Reshaping a minibinder for lumazine synthase

The target is 6,7-dimethyl-8-ribityllumazine synthase: MRIALVVARFYEDLAERLEAGARAVLAESGITDLETFDVPGAYELPMAAKLAAESGRYAAVVCLGAVIRGETSHYDYVCGEAARGIQTVQLETGVPCSFGVLTVDTLHQALARSGGDKRDSGRHAAEAVLALLAVKQRLATAG

The starting binder has 75 residues: GLDISKLSRADKARVRRFQRKVEAGDARGALDAFDDISRKAFVSVPLFMEIEALLIARFGDNEEVMREYRAEIDN

Predicted complex (target, then binder):
């Protein structure tokens, strides 16, 4: 099976850390057929996920990125639309689309959630699509 | 040493204030400056980890500071 990674690289270092976490989980499950699509920021993730999901080429989409709260309400809009948009894509297409997007107040919090351990949001996002694929497979075989 | 040459003027000032607080042994001031960088500065992960390492190296045995430092992660 092939899985798409859609990665918002505004915070390049954080994106690399999250991507490494997601790739590690997928590799542990024997999934190495991956294609990565880069976007500038989290706001672009829903559309990239939609394009990937609708292409019919991927079993699932893992969305990765980081949004760190600034001085304006921009944070709330970006986080809300990214989460809402990605959820809408997976419900409308039936293609699992996970939300591996850090929505945090500080860089310190972002590092704690991108360190490759069980708190790593990139790992969680990969685990989420694997879990949904397992549900999907079980329902397909159970009739 | 910290390489702040590529930071904005405002972010350079934030990092220099942190350095001054660390040098002065001002644990509360250093933590406040660290938090200000963490919330507001646009710094690379490698640079931020150097800043974090300086805080821990200077004040790692200060129980109040380290409790607050770690508490922010859990929010």
């Amino acid at each position: 099976m092939r899985i798409a990674l859609v990665v918002a690289r505004f915070y390049e270092d954080l994106a690399e850390r999250l991507e490494a976490g997601a790739r590690a989980v997928l590799a542990e499950s024997g999934i190495t057929d991956l294609e990565t699509f880069d976007v500038p920021g989290a706001y672009e993730l829903p559309m990239a996920a939609k394009l990937a999901a609708e292409s019919g080429r991927y079993a699932a989409v893992v969305c990765l990125g980081a949004v760190i709260r600034g001085e304006t309400s921009h944070y709330d809009y970006v986080c809300g639309e990214a989460a809402r948009g990605i959820q809408t894509v997976q419900l409308e297409t039936g293609v699992p689309c996970s939300f591996g997007v850090l929505t945090v107040d500080t860089l310190h919090q972002a590092l704690a959630r991108s360190g490759g351990d069980k708190r790593d949001s990139g790992r969680h996002a990969a685990e989420a699509v694997l879990a949904l694929l397992a549900v999907k497979q079980r329902l397909a075989t159970a009739g | 040493g910290l390489d702040i040459s590529k930071l904005s003027r405002a972010d350079k000032a934030r990092v220099r204030r942190f350095q001054r607080k660390v040098e002065a042994g001002d644990a509360r001031g250093a933590l406040d400056a660290f938090d200000d960088i963490s919330r507001k500065a646009f710094v690379s992960v490698p640079l931020f980890m150097e800043i974090e390492a300086l805080l821990i190296a200077r004040f790692g045995d200060n129980e109040e500071v380290m409790r607050e430092y770690r508490a922010e992660i859990d929010n």

The site centres on target Thr106 and the helix running from Leu107 to Arg113, with a neighbouring patch at Phe10, Tyr11, Asp13 and Leu14. The binder meets it with helices 2, 3 and 4 and adjoining loops. All structures and binding effects here come from computation, not experiment. Each variant carries replacements in the binder and is compared with the template, the best design so far.

1. Problem: What does Phe34Pro/Glu72Asp do, in helices 2 and 4? Solution: The variant is predicted to bind far worse, and the template stays. Binder Phe34 rests against target His108, while Glu72 hydrogen-bonds to target Thr106, His108 and Gln109. The variant has no reliable placement on the target. Proline can disrupt a helix and aspartate shortens the reach, but this pair cannot separate those effects.

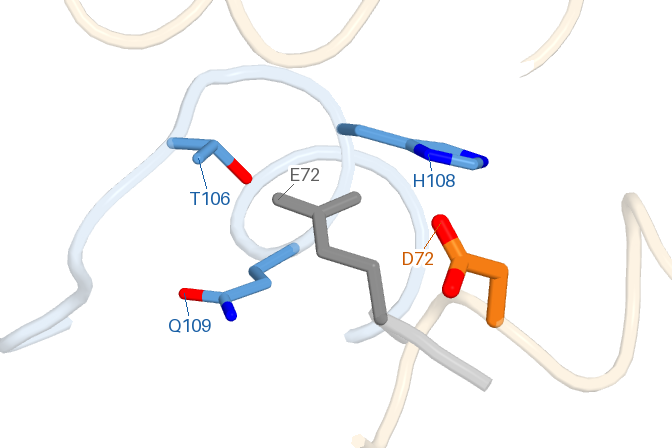
Glu72Asp beside target Thr106, His108 and Gln109, with the old side chain gray, the new one orange and target residues blue. Each close-up shows one of several predicted models, with close polar atoms joined by dashes; some don't hold up in repeat predictions, and the text doesn't count them.

2. Problem: How does Glu50Gln, in helix 3, fare? Solution: Predicted binding is about the same, so the replacement is dropped. Neither side chain keeps contact with the target, which probably explains why removing the charge matters little. Elsewhere, the binder's Ile73 backbone gains a hydrogen bond to target Arg119, and binder Ser38 loses one to the target's Leu107 backbone.

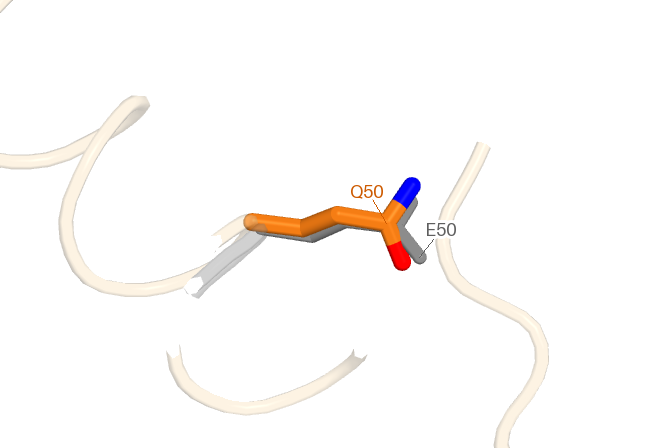
Glu50Gln, with no target residue near enough to draw.

3. Problem: What follows from Glu72Leu, in helix 4? Solution: Binding is predicted to change little, and the template stands. Leucine gives up the glutamate's hydrogen bonds and only grazes target His108 and Gln109. Binder Val45 also loses touch with target Leu14. Well connected as Glu72 looks, its bonds seem dispensable, perhaps because water competes for the same partners.

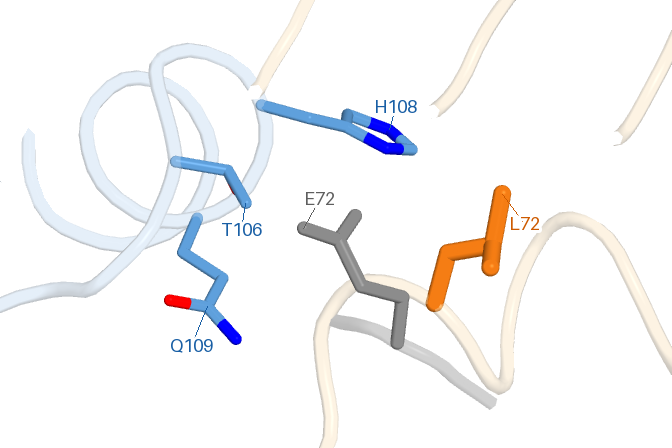
Glu72Leu beside target Thr106, His108 and Gln109.

4. Problem: What about Pro46Glu/Glu72Asp, in helices 3 and 4? Solution: The pair is predicted to bind about as well and is not kept. Binder Pro46 only brushes target Asp13, and Glu46 makes no lasting contact. Asp72 retains hydrogen bonds to target His108 and Gln109 but loses Thr106. Its tolerance here points to Phe34Pro as the likelier problem in variant 1.

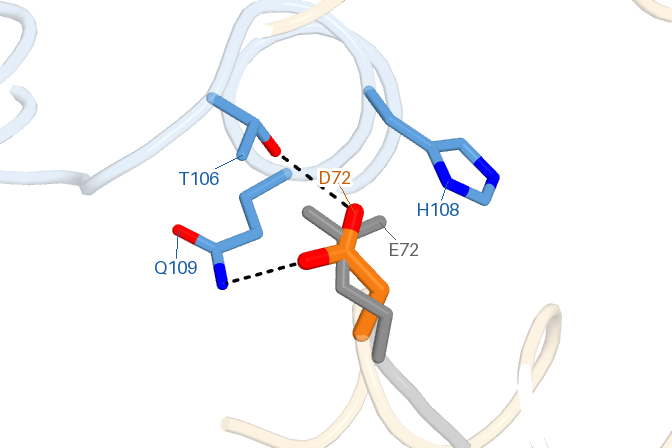
Glu72Asp beside target Thr106, His108 and Gln109.

5. Problem: How does Phe42Arg/Asn75Thr, in a loop and at the C-terminus, compare? Solution: It is predicted to bind better and becomes the template. Binder Phe42 lies against target Phe10 and Tyr11, whereas Arg42 finds no stable partner. Position 75 trades a backbone hydrogen bond to target Arg113 for a threonine hydrogen bond to target Gln109, and the binder's Ile73 backbone bonds to target Arg119. Neither replacement can take the credit alone, but the aromatic contact appears expendable.

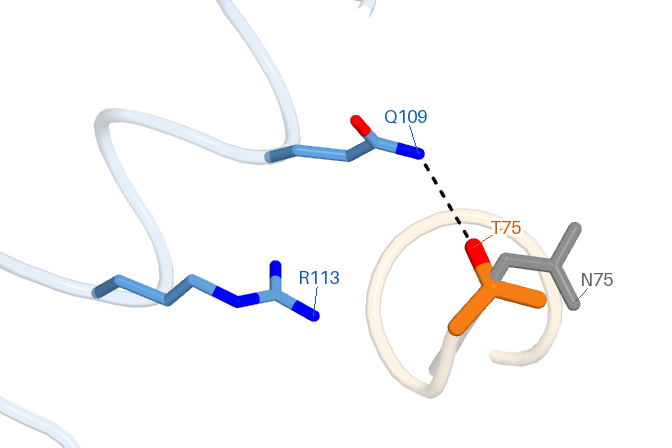
Asn75Thr beside target Gln109 and Arg113.

6. Problem: What does Val45Tyr/Glu72Arg bring to helices 3 and 4? Solution: Far worse binding is predicted, with no dependable arrangement of the complex, so both are discarded. Binder Val45 nestles against target Asp13, Leu14 and Leu111, its backbone bonding to Asp13. Tyrosine may be too large there. Arginine also reverses the charge beside target His108 and Gln109, so either could be responsible.

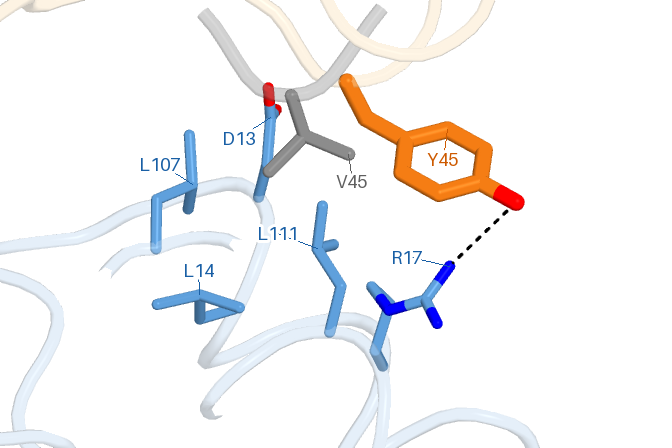
Val45Tyr among target Asp13, Leu14, Arg17, Leu107 and Leu111.

7. Problem: What happens with Phe48Ser/Glu72Met, in the same helices? Solution: This variant is predicted to bind far worse, and the template is retained. Binder Phe48 covers target Leu107, His108 and Leu111, a largely nonpolar surface that a small, polar serine could hardly fill. The variant cannot be placed with confidence. Since position 72 accepts leucine, Ser48 is the stronger suspect, though it is not tested alone.

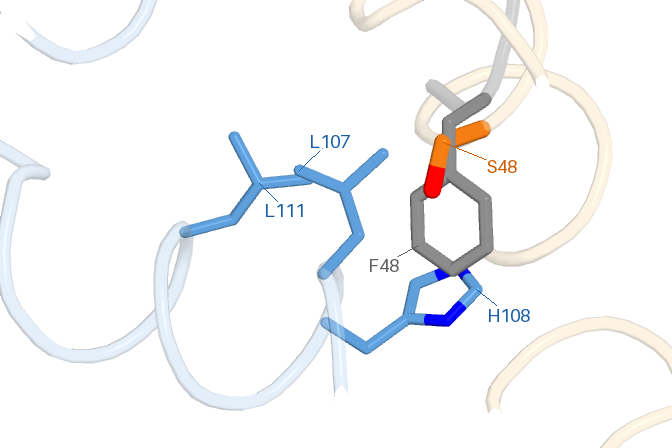
Phe48Ser facing target Leu107, His108 and Leu111.

8. Problem: Where does Thr75Phe, at the C-terminus, lead? Solution: Predicted binding stays about level, and threonine remains. The hydrogen bond to target Gln109 gives way to a glancing contact with target Arg113. That bond therefore seems to add little, as might be expected at a mobile chain end.

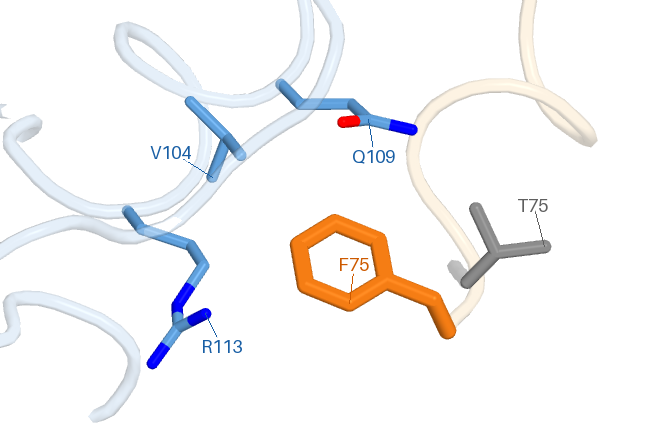
Thr75Phe near target Val104, Gln109 and Arg113.

9. Problem: What is the effect of Phe48Tyr, in helix 3? Solution: The prediction is far worse binding, so phenylalanine stays. One added hydroxyl replaces the fit against target Leu107, His108 and Leu111 with an uncertain placement of the binder. A plausible reading is that this snug, greasy spot offers the hydroxyl neither room nor a partner.

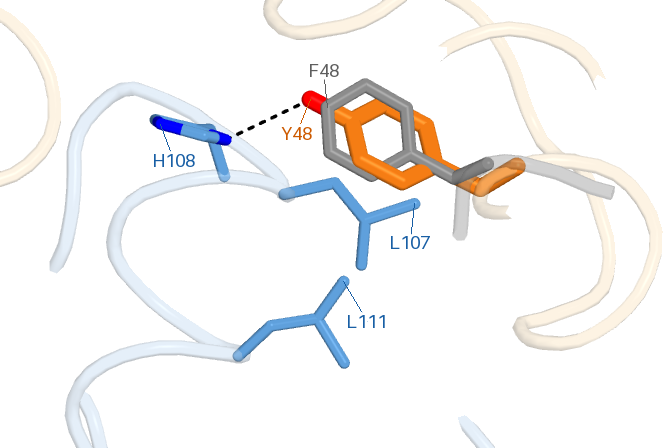
Phe48Tyr facing target Leu107, His108 and Leu111.

10. Problem: How does Phe34Met/Glu52Phe, in helices 2 and 3, turn out? Solution: It is predicted to bind far worse and is set aside. In the template, binder Phe34 leans on target His108 and Glu52 just reaches it; the variant yields no trustworthy complex. Losing one ring or crowding in another could each disturb the fit around that histidine.

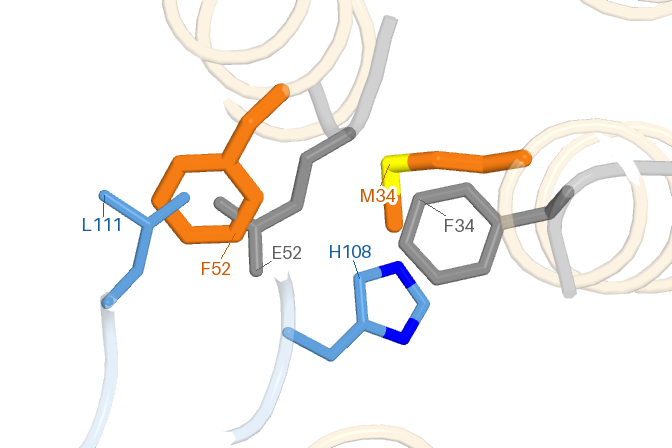
Phe34Met/Glu52Phe near target His108 and Leu111.

11. Problem: What comes of Pro46Tyr, in helix 3? Solution: No real change in binding is predicted, and the template holds. Tyrosine lies against target Asp13, which proline only skims. An aromatic ring probably gains little from a charged residue at the rim of the site.

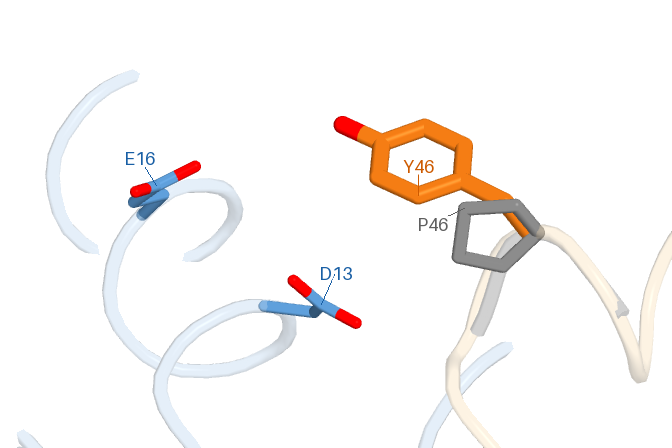
Pro46Tyr near target Asp13 and Glu16.

12. Problem: What does Val43Pro do in the loop between helices 2 and 3? Solution: The variant is predicted to bind better and is the new template. Valine hardly reaches target Leu107, while proline sits against it. Binder Arg42 now lies along target Ile68 and hydrogen-bonds to the backbone of target Arg69, and binder Glu52 bonds to target His108. Proline restricts the backbone, so it may hold the loop in a shape that suits the target.

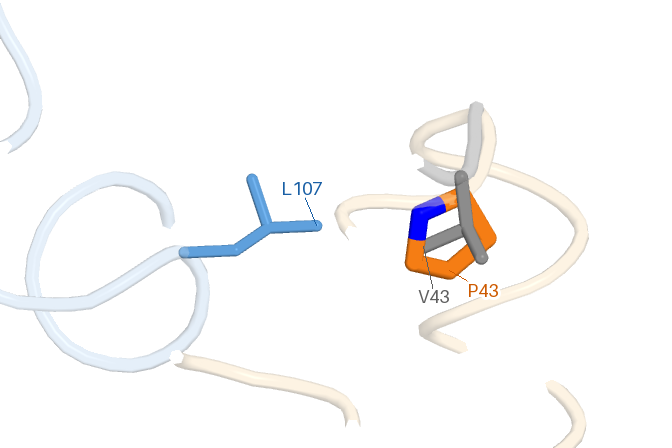
Val43Pro beside target Leu107.

13. Problem: How does Arg42Asp, in that loop, fare? Solution: Predicted binding is worse, so arginine is kept. The contacts with target Ile68 and Arg69 disappear, and binder Glu72 lets go of target His108. Aspartate is probably too short to span the gap, and it cannot donate a hydrogen bond to a backbone carbonyl as arginine can.

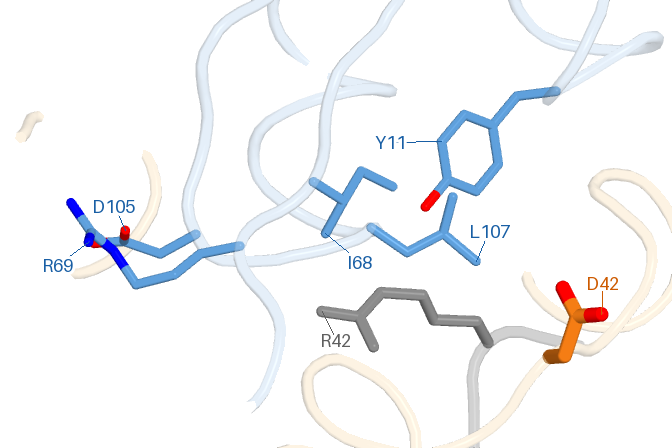
Arg42Asp near target Tyr11, Ile68, Arg69, Asp105 and Leu107.

14. Problem: What results from Ser38Gln/Tyr69Thr, in helices 2 and 4? Solution: Binding is predicted to be far worse, and neither is adopted. Binder Ser38 hydrogen-bonds to target Thr106 and the backbone of Leu107 and His108. Glutamine touches Thr106 but keeps only the bond to His108. Binder Thr69 scarcely reaches that histidine, against which Tyr69 rests. Binder Arg39 and Thr75 lose contacts too, while Arg42 and Glu52 gain some. Crowding at 38, a gap at 69, or both could explain the result.

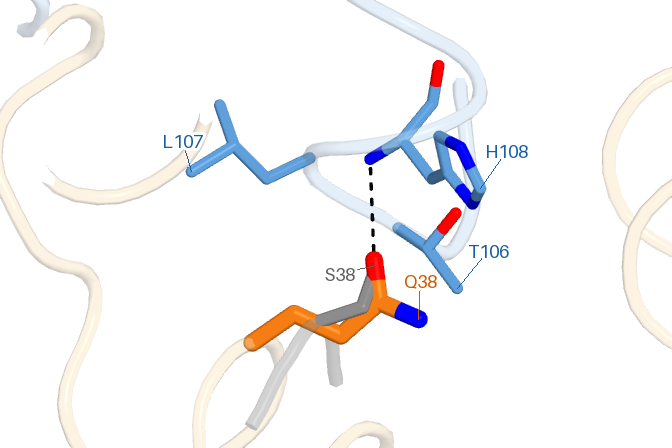
Ser38Gln beside target Thr106, Leu107 and His108.

15. Problem: What about Arg39Tyr, in helix 2? Solution: This variant is predicted to bind worse, leaving the template unchanged. Both side chains touch target Thr106, so the local contact does not explain the difference. However, binder Pro43 parts from target Leu107, and Glu72 loses its contact with target Thr106 and its bond to His108, suggesting that the binder shifts.

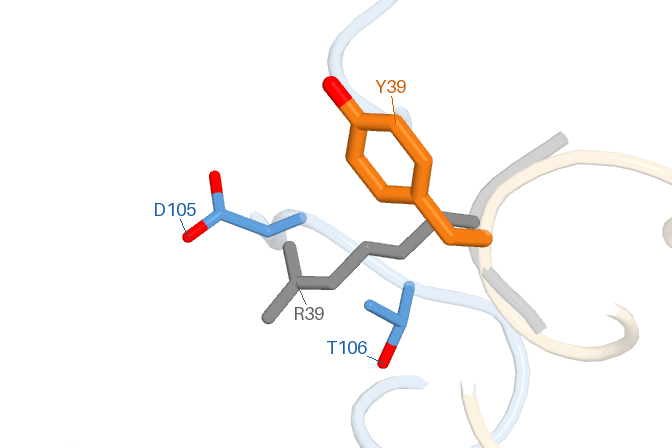
Arg39Tyr near target Asp105 and Thr106.

16. Problem: What does Tyr69His change in helix 4? Solution: The variant is predicted to bind far better and becomes the template. Binder Tyr69 rests against target His108 without a hydrogen bond in the preceding template; His69 both touches and bonds to it, although binder Glu72 no longer presses against it. The compact ring may place a polar atom at a better distance while preserving the contact that threonine largely loses.

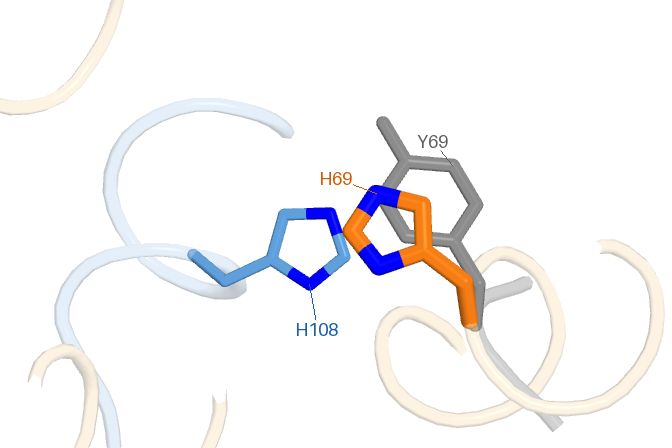
Tyr69His beside target His108.

The best design carries Phe42Arg/Val43Pro/Tyr69His/Asn75Thr and is predicted, with a confidently modelled interface, to bind far better than the start: GLDISKLSRADKARVRRFQRKVEAGDARGALDAFDDISRKARPSVPLFMEIEALLIARFGDNEEVMREHRAEIDT

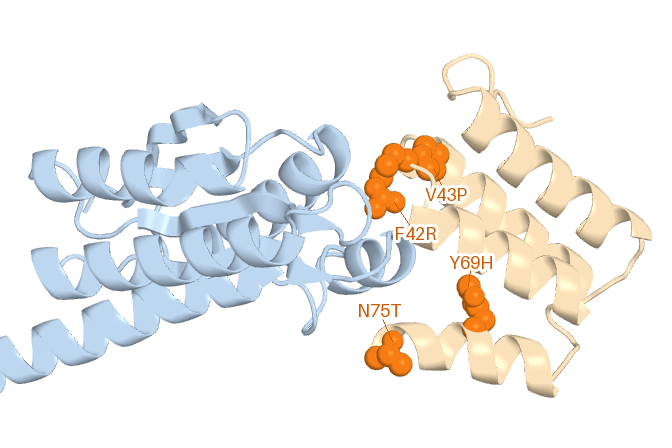
The final complex, with the target pale blue, the binder pale orange and side chains that differ from the start as orange spheres.

The predictions favor a binder that surrounds target His108, with histidine at binder position 69 and Phe34 and Glu52 alongside. They favor an unmodified phenyl ring at 48, over target Leu107 and Leu111, and proline at 43, against Leu107. Arginine is preferred to aspartate at 42, reaching target Ile68 and Arg69, and to tyrosine at 39, beside target Thr106. Small side chains appear suitable at 38, for bonding to the target backbone, and at 45, near target Leu14, although the evidence for these, as for 34 and 52, comes from paired replacements.

Binder positions 46, 50, 72 and 75 tolerate some change, and extra contact at the rim need not help. The predictions argue against a hydroxyl at 48 and a short acid at 42 and, less certainly, against bulk at 38, 45 or 52 and loss of the ring at 34 or 69.